Side-chain swaps in a minibinder against a Streptomyces ACT domain-containing protein

A glutamate stands out at this site on an ACT domain-containing protein from Streptomyces: it carries a negative charge on a strand otherwise lined with methionine, valine and leucine. All structures and outcomes here are computed predictions that no measurement has verified.

Target sequence: MGTGKRQRLRVLSSRLMVELLPEEAVASALTRAWWALVRGPEGLTVIHEVPDAADPTGAVELWAGLYGENAHELDVPGMLVALLEPLGHAGVPVFVASTFDSDVVLVPVARFEDAERALKAAGHEVVGGH

Starting binder, 78 residues: MIEVYNYQFDPDILLVRVREGDRVRRAAAYRRPDGSIRLFDHRNSLSPELAARVEPVVRRAFSEEPLEIGSLRRYRLA

Predicted starting complex, target first:
Amino acid sequence: MGTGKRQRLRVLSSRLMVELLPEEAVASALTRAWWALVRGPEGLTVIHEVPDAADPTGAVELWAGLYGENAHELDVPGMLVALLEPLGHAGVPVFVASTFDSDVVLVPVARFEDAERALKAAGHEVVGGH
Amino acid sequence: MIEVYNYQFDPDILLVRVREGDRVRRAAAYRRPDGSIRLFDHRNSLSPELAARVEPVVRRAFSEEPLEIGSLRRYRLA
Repeated sequence: MGTGKRQRLRVLSSRLMVELLPEEAVASALTRAWWALVRGPEGLTVIHEVPDAADPTGAVELWAGLYGENAHELDVPGMLVALLEPLGHAGVPVFVASTFDSDVVLVPVARFEDAERALKAAGHEVVGGH
Repeated sequence: MIEVYNYQFDPDILLVRVREGDRVRRAAAYRRPDGSIRLFDHRNSLSPELAARVEPVVRRAFSEEPLEIGSLRRYRLA
């Protein structure tokens, strides 16, 4: 049973986009409803909230966010892997940003049903996903 | 048929998607304070030919009134 790290995950009310921008765009990125700004060797990774109606054609990939409501200390091992392992087994792509108390795990909106099924089968609760 | 979608991230930044059948390629377009425009495609996902066809669409979008932040506009290439 893989239930030792069971979590309650809230589906964020907003959809998210994940973008790579040049570093000089950081000032613009700060004006958005950002969840994460990460400076990497390729540029500035931006995770930000977007309105639901952004993409009727699927050309702009949208992500659903799942946020763990079980606050945890930084030194508790295995909390994130307990989410990522069932998603990886189900073949669901992920993007992740950690907060001080938790993680937001992003899954493609098109794969949300698969993600929800895999997480629930692993013993997690998923709330707010309608 | 090739379609270009410009997502209005910011008045000076467009998130660019180029759809060719089922394949979608990603870039960003950034207008610098001096007015120069950069098409940022760090993975070189746009061939030089495709980039040359996309650039006028991006330049036109920046020459017009910016759309509302979060808006998506589609253009068809000939």

That glutamate, target Glu19, pairs with Arg17 and Arg26 of the starting binder. Nearby, binder Phe9 nestles among target Leu21, Ser28, Ala29, Arg32 and His48, while binder Phe40 covers target Leu20, Leu21 and Pro22. Each variant is made from the running best, initially this design, and compared with it.

What is the expected binding outcome of swapping phenylalanine 9 to asparagine, aspartate 10 to glutamate and arginine 26 to lysine?

Prediction: Probably greatly diminished binding. The variant cannot be placed reliably on the target, so its contacts are unknown. Replacing the binder's well-surrounded Phe9 ring with a small polar amide is a plausible cause, but the other swaps also alter side chains that held target Ser28 and Glu19.

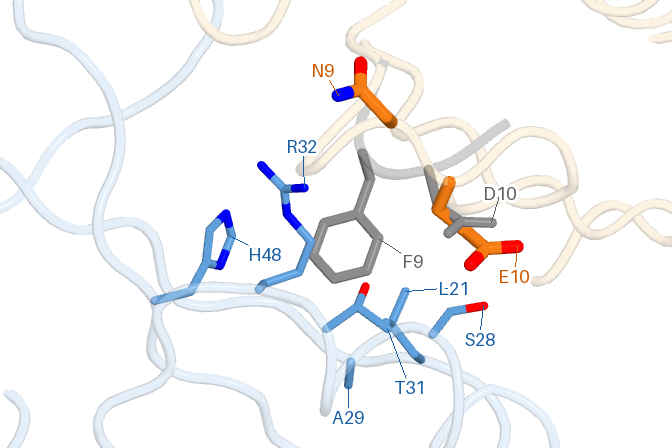
Phenylalanine 9 to asparagine and aspartate 10 to glutamate, overlaid on the earlier pose, with old side chains gray, new ones orange and target residues, including Ser28, Arg32 and His48, blue. In every panel, a dashed line is a polar contact in that particular model; only those that persist from model to model count as bonds in the text.

Does aspartate 10 to asparagine favour binding or disfavour it?

Prediction: Favours it, and this variant becomes the running best. The aspartate hydrogen-bonded to target Ser28. Asparagine keeps that bond and also reaches the serine's backbone and target Thr31. Its amide can donate hydrogen bonds as well as accept them, which probably suits this helix better than a carboxylate does.

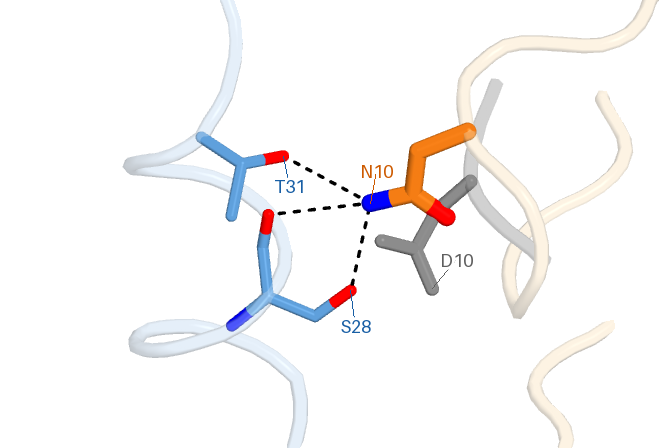
Aspartate 10 to asparagine, beside target Ser28 and Thr31.

Say we engineered tyrosine 5 to glutamate and aspartate 12 to isoleucine into the binder. Gain, loss, or no real change in binding?

Prediction: A large loss. The tyrosine lay against target Thr57 and Ala59, whereas glutamate only grazes Thr57. Isoleucine settles against target Ser28, but binder Arg19 and Arg26 lose their hydrogen bonds to the target backbone. Removing the ring may loosen this side of the interface, though neither swap is tested alone.

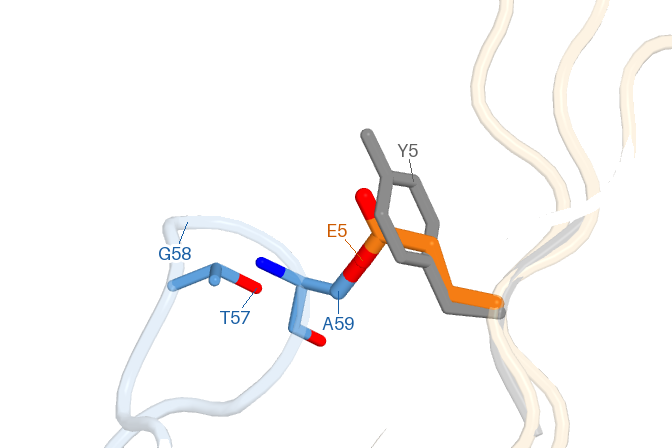
Tyrosine 5 to glutamate, near target Thr57, Gly58 and Ala59.

What is the expected binding outcome of aspartate 12 to glutamate with alanine 28 to serine?

Prediction: Probably improved binding, and both swaps are carried forward. Each turns a marginal contact into a hydrogen bond: binder Glu12 reaches target Ser28, and the binder's own Ser28 meets the backbone of target Leu20. The longer acid, the added hydroxyl or both could account for the gain.

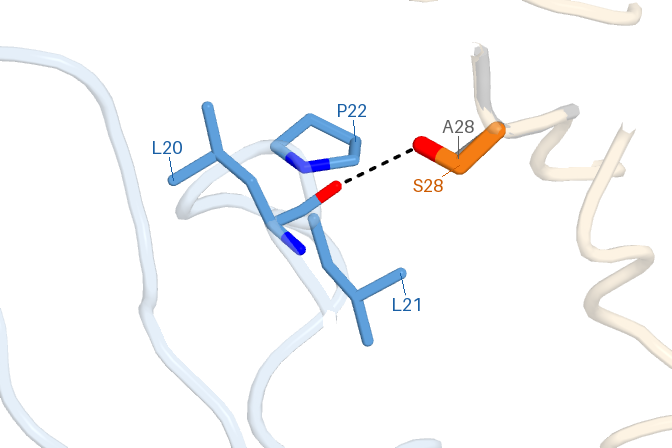
Alanine 28 to serine, beside target Leu20, Leu21 and Pro22.

Do valine 24 to isoleucine, arginine 38 to leucine and histidine 42 to proline together favour binding or disfavour it?

Prediction: They favour it, and all three join the running best. Isoleucine rests on target Ala59, which valine scarcely reached. Leucine stays on target Pro22 but gives up the arginine's salt bridge to target Glu24, and proline keeps target Leu20 while leaving Glu42. Binder Tyr30 and Arg43 gain contact with target Pro22 and Leu20, respectively. Closer nonpolar packing may outweigh the lost charge pair.

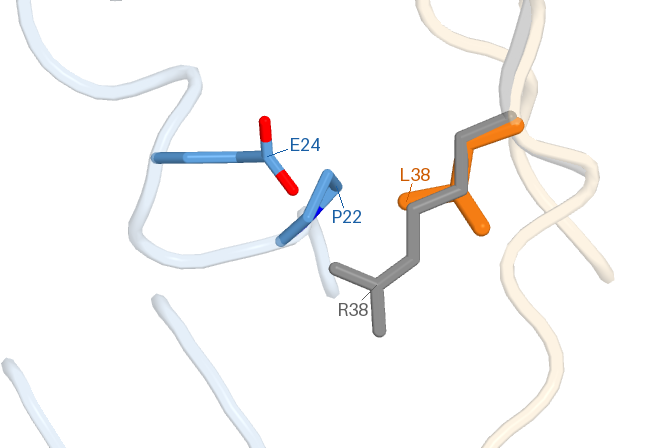
Arginine 38 to leucine, near target Pro22 and Glu24.

Say we engineered serine 28 to histidine and leucine 38 to phenylalanine into the binder. Gain, loss, or no real change?

Prediction: A large loss of binding. No dependable arrangement of the complex emerges. The serine bonded to the backbone of target Leu20 and the leucine sat against target Pro22, so bulkier rings at either position may crowd this close approach.

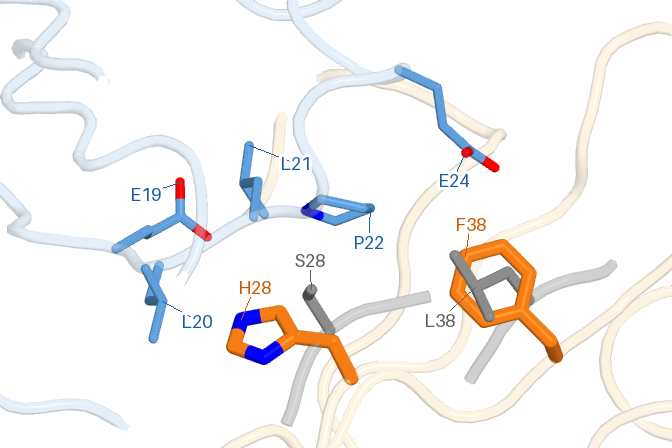
Serine 28 to histidine and leucine 38 to phenylalanine, with target Leu20, Pro22 and Glu24.

What should we expect from tyrosine 5 to phenylalanine, arginine 26 to tyrosine and leucine 38 to phenylalanine?

Prediction: Probably much weaker binding. Again the binder's placement is uncertain. Tyrosine cannot reproduce the arginine's salt bridges to target Glu19 and Glu61, and its ring may fit poorly there. Binder Phe38 also appeared in the previous variant, which makes it a suspect without isolating its effect.

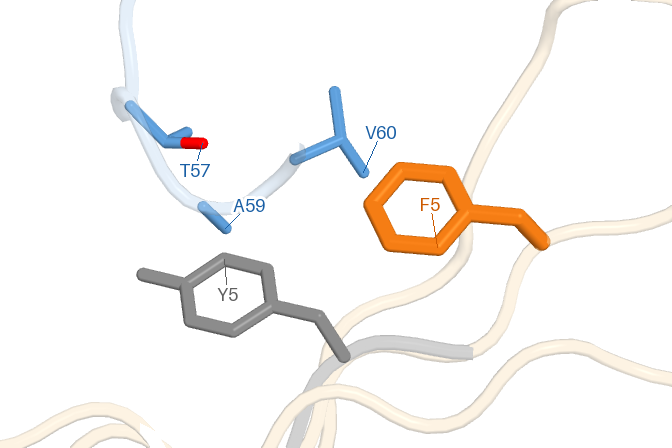
Tyrosine 5 to phenylalanine, overlaid on the earlier pose near target Thr57, Ala59 and Val60.

Does tyrosine 5 to phenylalanine with proline 42 to histidine favour binding or disfavour it?

Prediction: Neither, it seems, so the running best stands. Phenylalanine covers target Thr57 and Ala59 as tyrosine did, suggesting that the hydroxyl is dispensable. Histidine regains target Glu42 alongside Leu20, while binder Tyr30 and Arg43 lose their recently added contacts, perhaps an even trade.

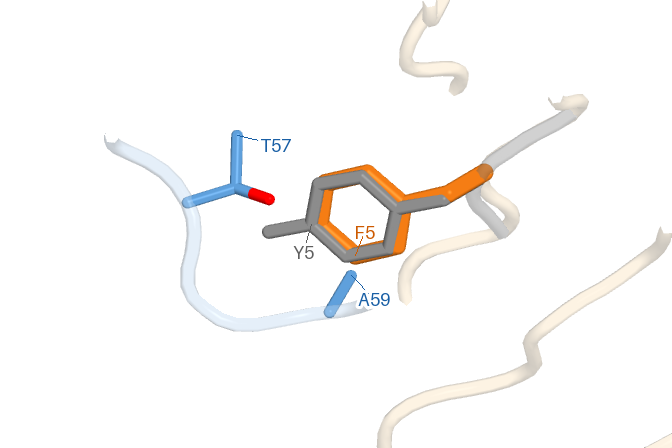
Tyrosine 5 to phenylalanine, beside target Thr57 and Ala59.

Say we swapped tyrosine 5 to phenylalanine and tyrosine 30 to tryptophan. Gain, loss, or no real change in binding?

Prediction: No real change, and neither swap is kept. Both new rings retain the old partners, with tryptophan lying over target Pro22, Glu24 and Ala25. Binder Arg32 loses its salt bridge to target Glu24 at no evident net cost, so that pairing may be of modest value.

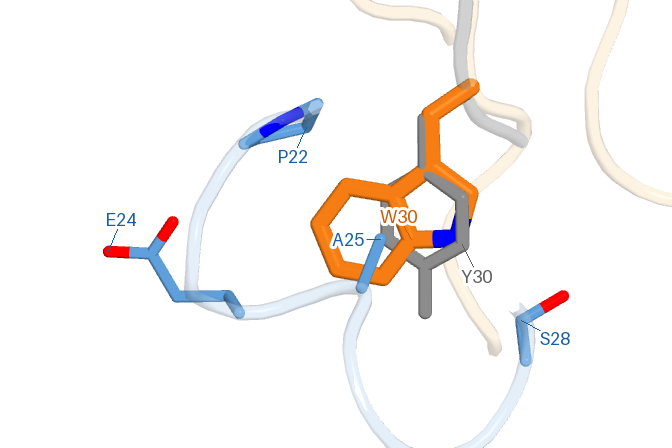
Tyrosine 30 to tryptophan, near target Pro22, Glu24 and Ala25.

What is the expected binding outcome of leucine 15 to histidine, arginine 19 to serine and arginine 32 to lysine?

Prediction: Probably sharply diminished binding. Histidine adds a hydrogen bond to target Glu19, but serine loses the arginine's hold on the backbone of target Thr57, and lysine hardly reaches target Glu24. The binder shifts, and its Arg17 no longer pairs with target Glu19. The new bond apparently cannot repay the wider disruption.

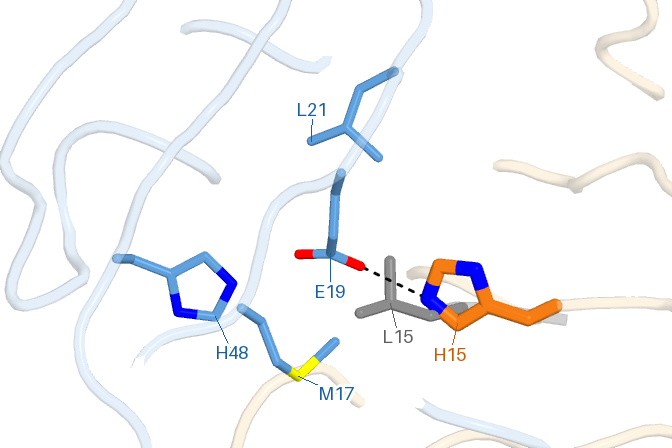
Leucine 15 to histidine, among target Met17, Glu19, Leu21 and His48.

Do isoleucine 24 to leucine and arginine 26 to lysine favour binding or disfavour it?

Prediction: Neither, it seems, and the running best is unchanged. Leucine keeps the contact with target Ala59. Lysine drops the arginine's bonds to target Val18, Glu19 and Glu61, while binder Arg43 gains a salt bridge to target Glu42. The contacts do not fully explain this tolerance, but it suggests that the first variant suffered mainly from its swaps at positions 9 or 10.

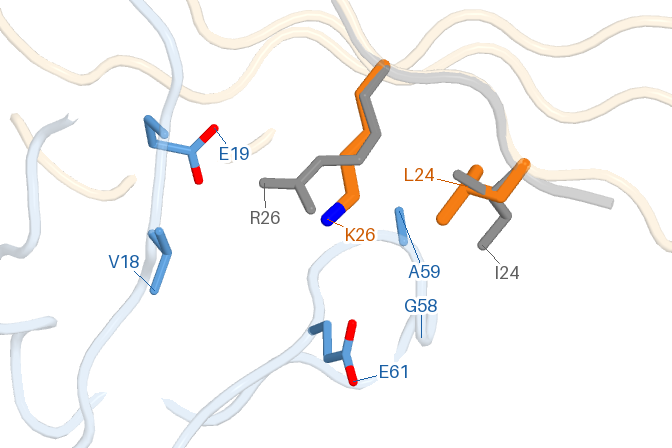
Isoleucine 24 to leucine and arginine 26 to lysine, with target Val18, Glu19, Ala59 and Glu61.

Say we engineered arginine 32 to histidine, leucine 38 to histidine and glycine 70 to phenylalanine into the binder. Gain, loss, or no real change?

Prediction: A loss of binding. Phenylalanine finds new surface on target Val50 and Pro51. However, binder His32 touches target Glu24 without the former salt bridge, and binder His38 leaves target Pro22. Weaker packing around that proline may cost more than the new ring provides.

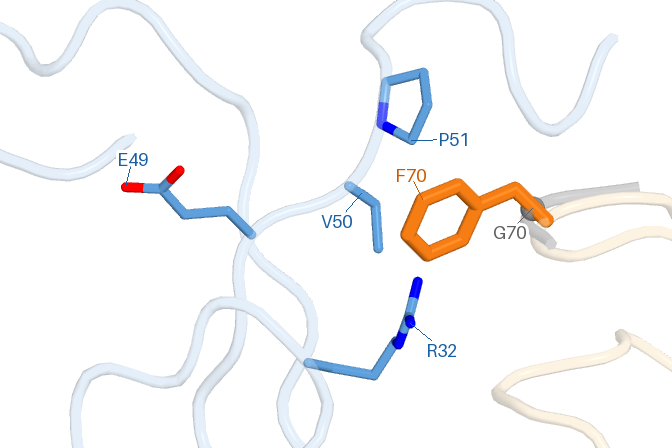
Glycine 70 to phenylalanine, near target Val50 and Pro51.

What is the expected outcome of tyrosine 7 to alanine, asparagine 10 to glutamine and leucine 15 to glutamine?

Prediction: Probably far weaker binding. Alanine cannot span the gap to target Met17 and Val60 as tyrosine did. Binder Gln10 loses the hydrogen bonds to target Ser28 and Thr31, perhaps because its amide sits one carbon farther out. Binder Gln15 bonds to target Glu19, but as with histidine at that position, the salt bridge from binder Arg17 to that glutamate disappears.

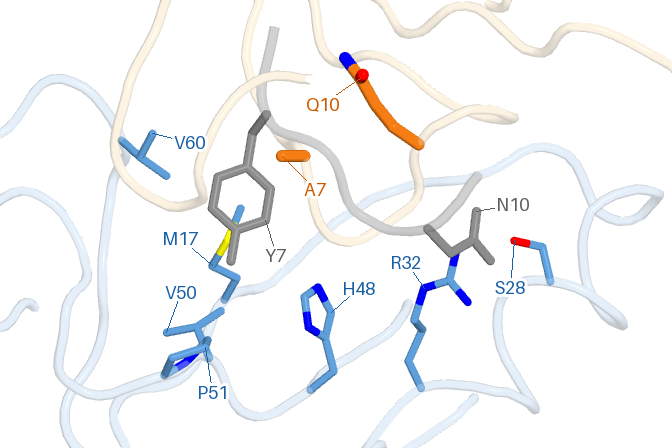
Asparagine 10 to glutamine and tyrosine 7 to alanine, with target Met17, Ser28, Arg32 and Val60.

Do tyrosine 7 to arginine and phenylalanine 9 to leucine favour binding or disfavour it?

Prediction: They strongly disfavour it. Arginine still lies against target Met17 and Val60, and leucine keeps target Arg32 and His48, losing only Ala29. So small a change in partners does not explain the drop. Broad, rigid rings may simply fill these spaces better than their replacements do.

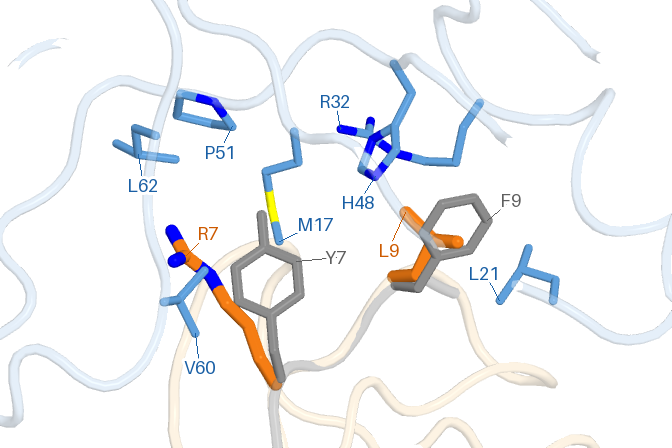
Tyrosine 7 to arginine and phenylalanine 9 to leucine, among target Met17, Arg32, His48 and Val60.

Say we swapped tyrosine 7 to phenylalanine, isoleucine 13 to leucine and phenylalanine 40 to alanine. Gain, loss, or no real change in binding?

Prediction: A large loss. Binder Phe7 keeps target Met17 but not Val60, and binder Leu13 trades target Ser28 for Ala25. Alanine retains target Pro22 while letting go of Leu20 and Leu21, and binder Phe9 loses its backbone bond to target Arg32. Removing the ring from those leucines seems the likeliest cause, though the milder swaps may contribute.

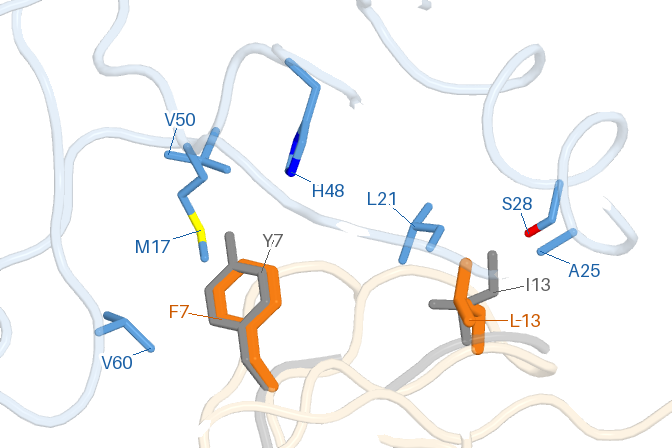
Tyrosine 7 to phenylalanine and isoleucine 13 to leucine, with target Met17, Leu21, Ala25 and Val60.

What is the expected binding outcome of tyrosine 5 to arginine with arginine 32 to glycine?

Prediction: Probably diminished binding. The new arginine bonds to the backbone of target Gly58 instead of covering Thr57 and Ala59, and binder Arg19 and Ile24 also lose their grip on that loop. Glycine abandons target Glu24. The result fits a preference for a ring at binder position 5, although either swap could be responsible.

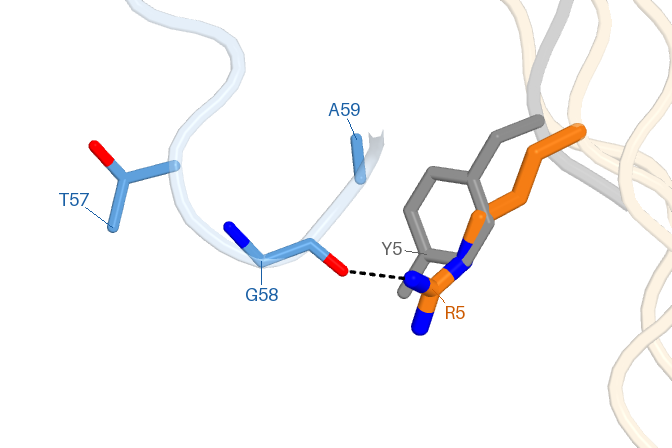
Tyrosine 5 to arginine, near target Thr57, Gly58 and Ala59.

Do glutamate 3 to aspartate and asparagine 6 to leucine favour binding or disfavour it?

Prediction: Neither, it seems, and they are not kept. Neither position makes lasting contact with the target before or after, which probably explains the indifference. Small contact changes around the target loop from Gly58 to Glu61 have no evident net effect.

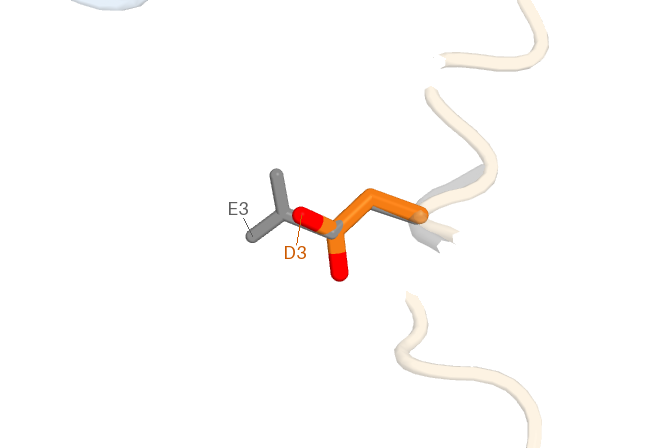
Glutamate 3 to aspartate, with no target residue close enough to be drawn.

The best design overall is the fifth variant, predicted to bind far better than the start. It carries aspartate 10 to asparagine, aspartate 12 to glutamate, valine 24 to isoleucine, alanine 28 to serine, arginine 38 to leucine and histidine 42 to proline.

Final binder: MIEVYNYQFNPEILLVRVREGDRIRRASAYRRPDGSILLFDPRNSLSPELAARVEPVVRRAFSEEPLEIGSLRRYRLA

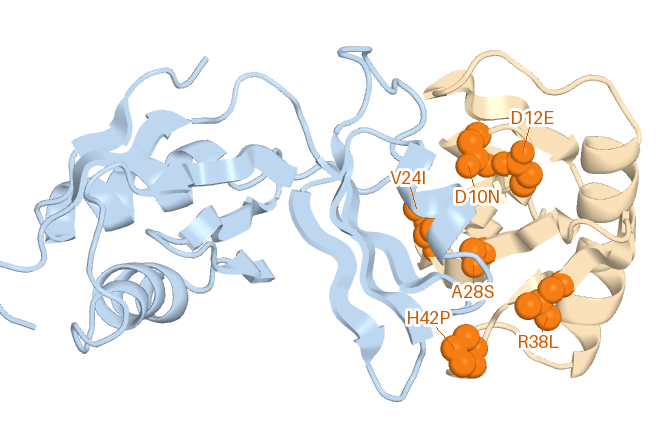
The whole final complex, with the target pale blue, the binder pale orange and side chains that differ from the start as orange spheres.

What does this target want from a binder? The predictions favour aromatic rings on its nonpolar patches: binder Phe9 against target Ala29, Arg32 and His48, binder Tyr7 on target Met17 and Val60, and binder Phe40 across target Leu20 to Pro22. Tyrosine or phenylalanine appears to serve at binder position 5, and tyrosine or tryptophan at 30. Medium aliphatic side chains at binder positions 24 and 38 suit target Ala59 and Pro22.

They also favour polar groups with suitable reach. Binder Asn10, bonding to target Ser28 and Thr31, is the only gain traced to a single swap, while binder Glu12 and Ser28 help as a pair. The best design holds target Glu19 and Glu61 with binder Arg17 and Arg26, although lysine seems tolerable at 26, and holds the backbone of target Thr57 with binder Arg19.

With the caution that these swaps came in groups, the predictions argue against removing the binder's rings at positions 5, 7, 9 and 40, adding rings at 28 or 38, lengthening the side chain at 10, or making position 15 polar. In these models, a new hydrogen bond is a poor exchange for the packing and charge pairs already around it.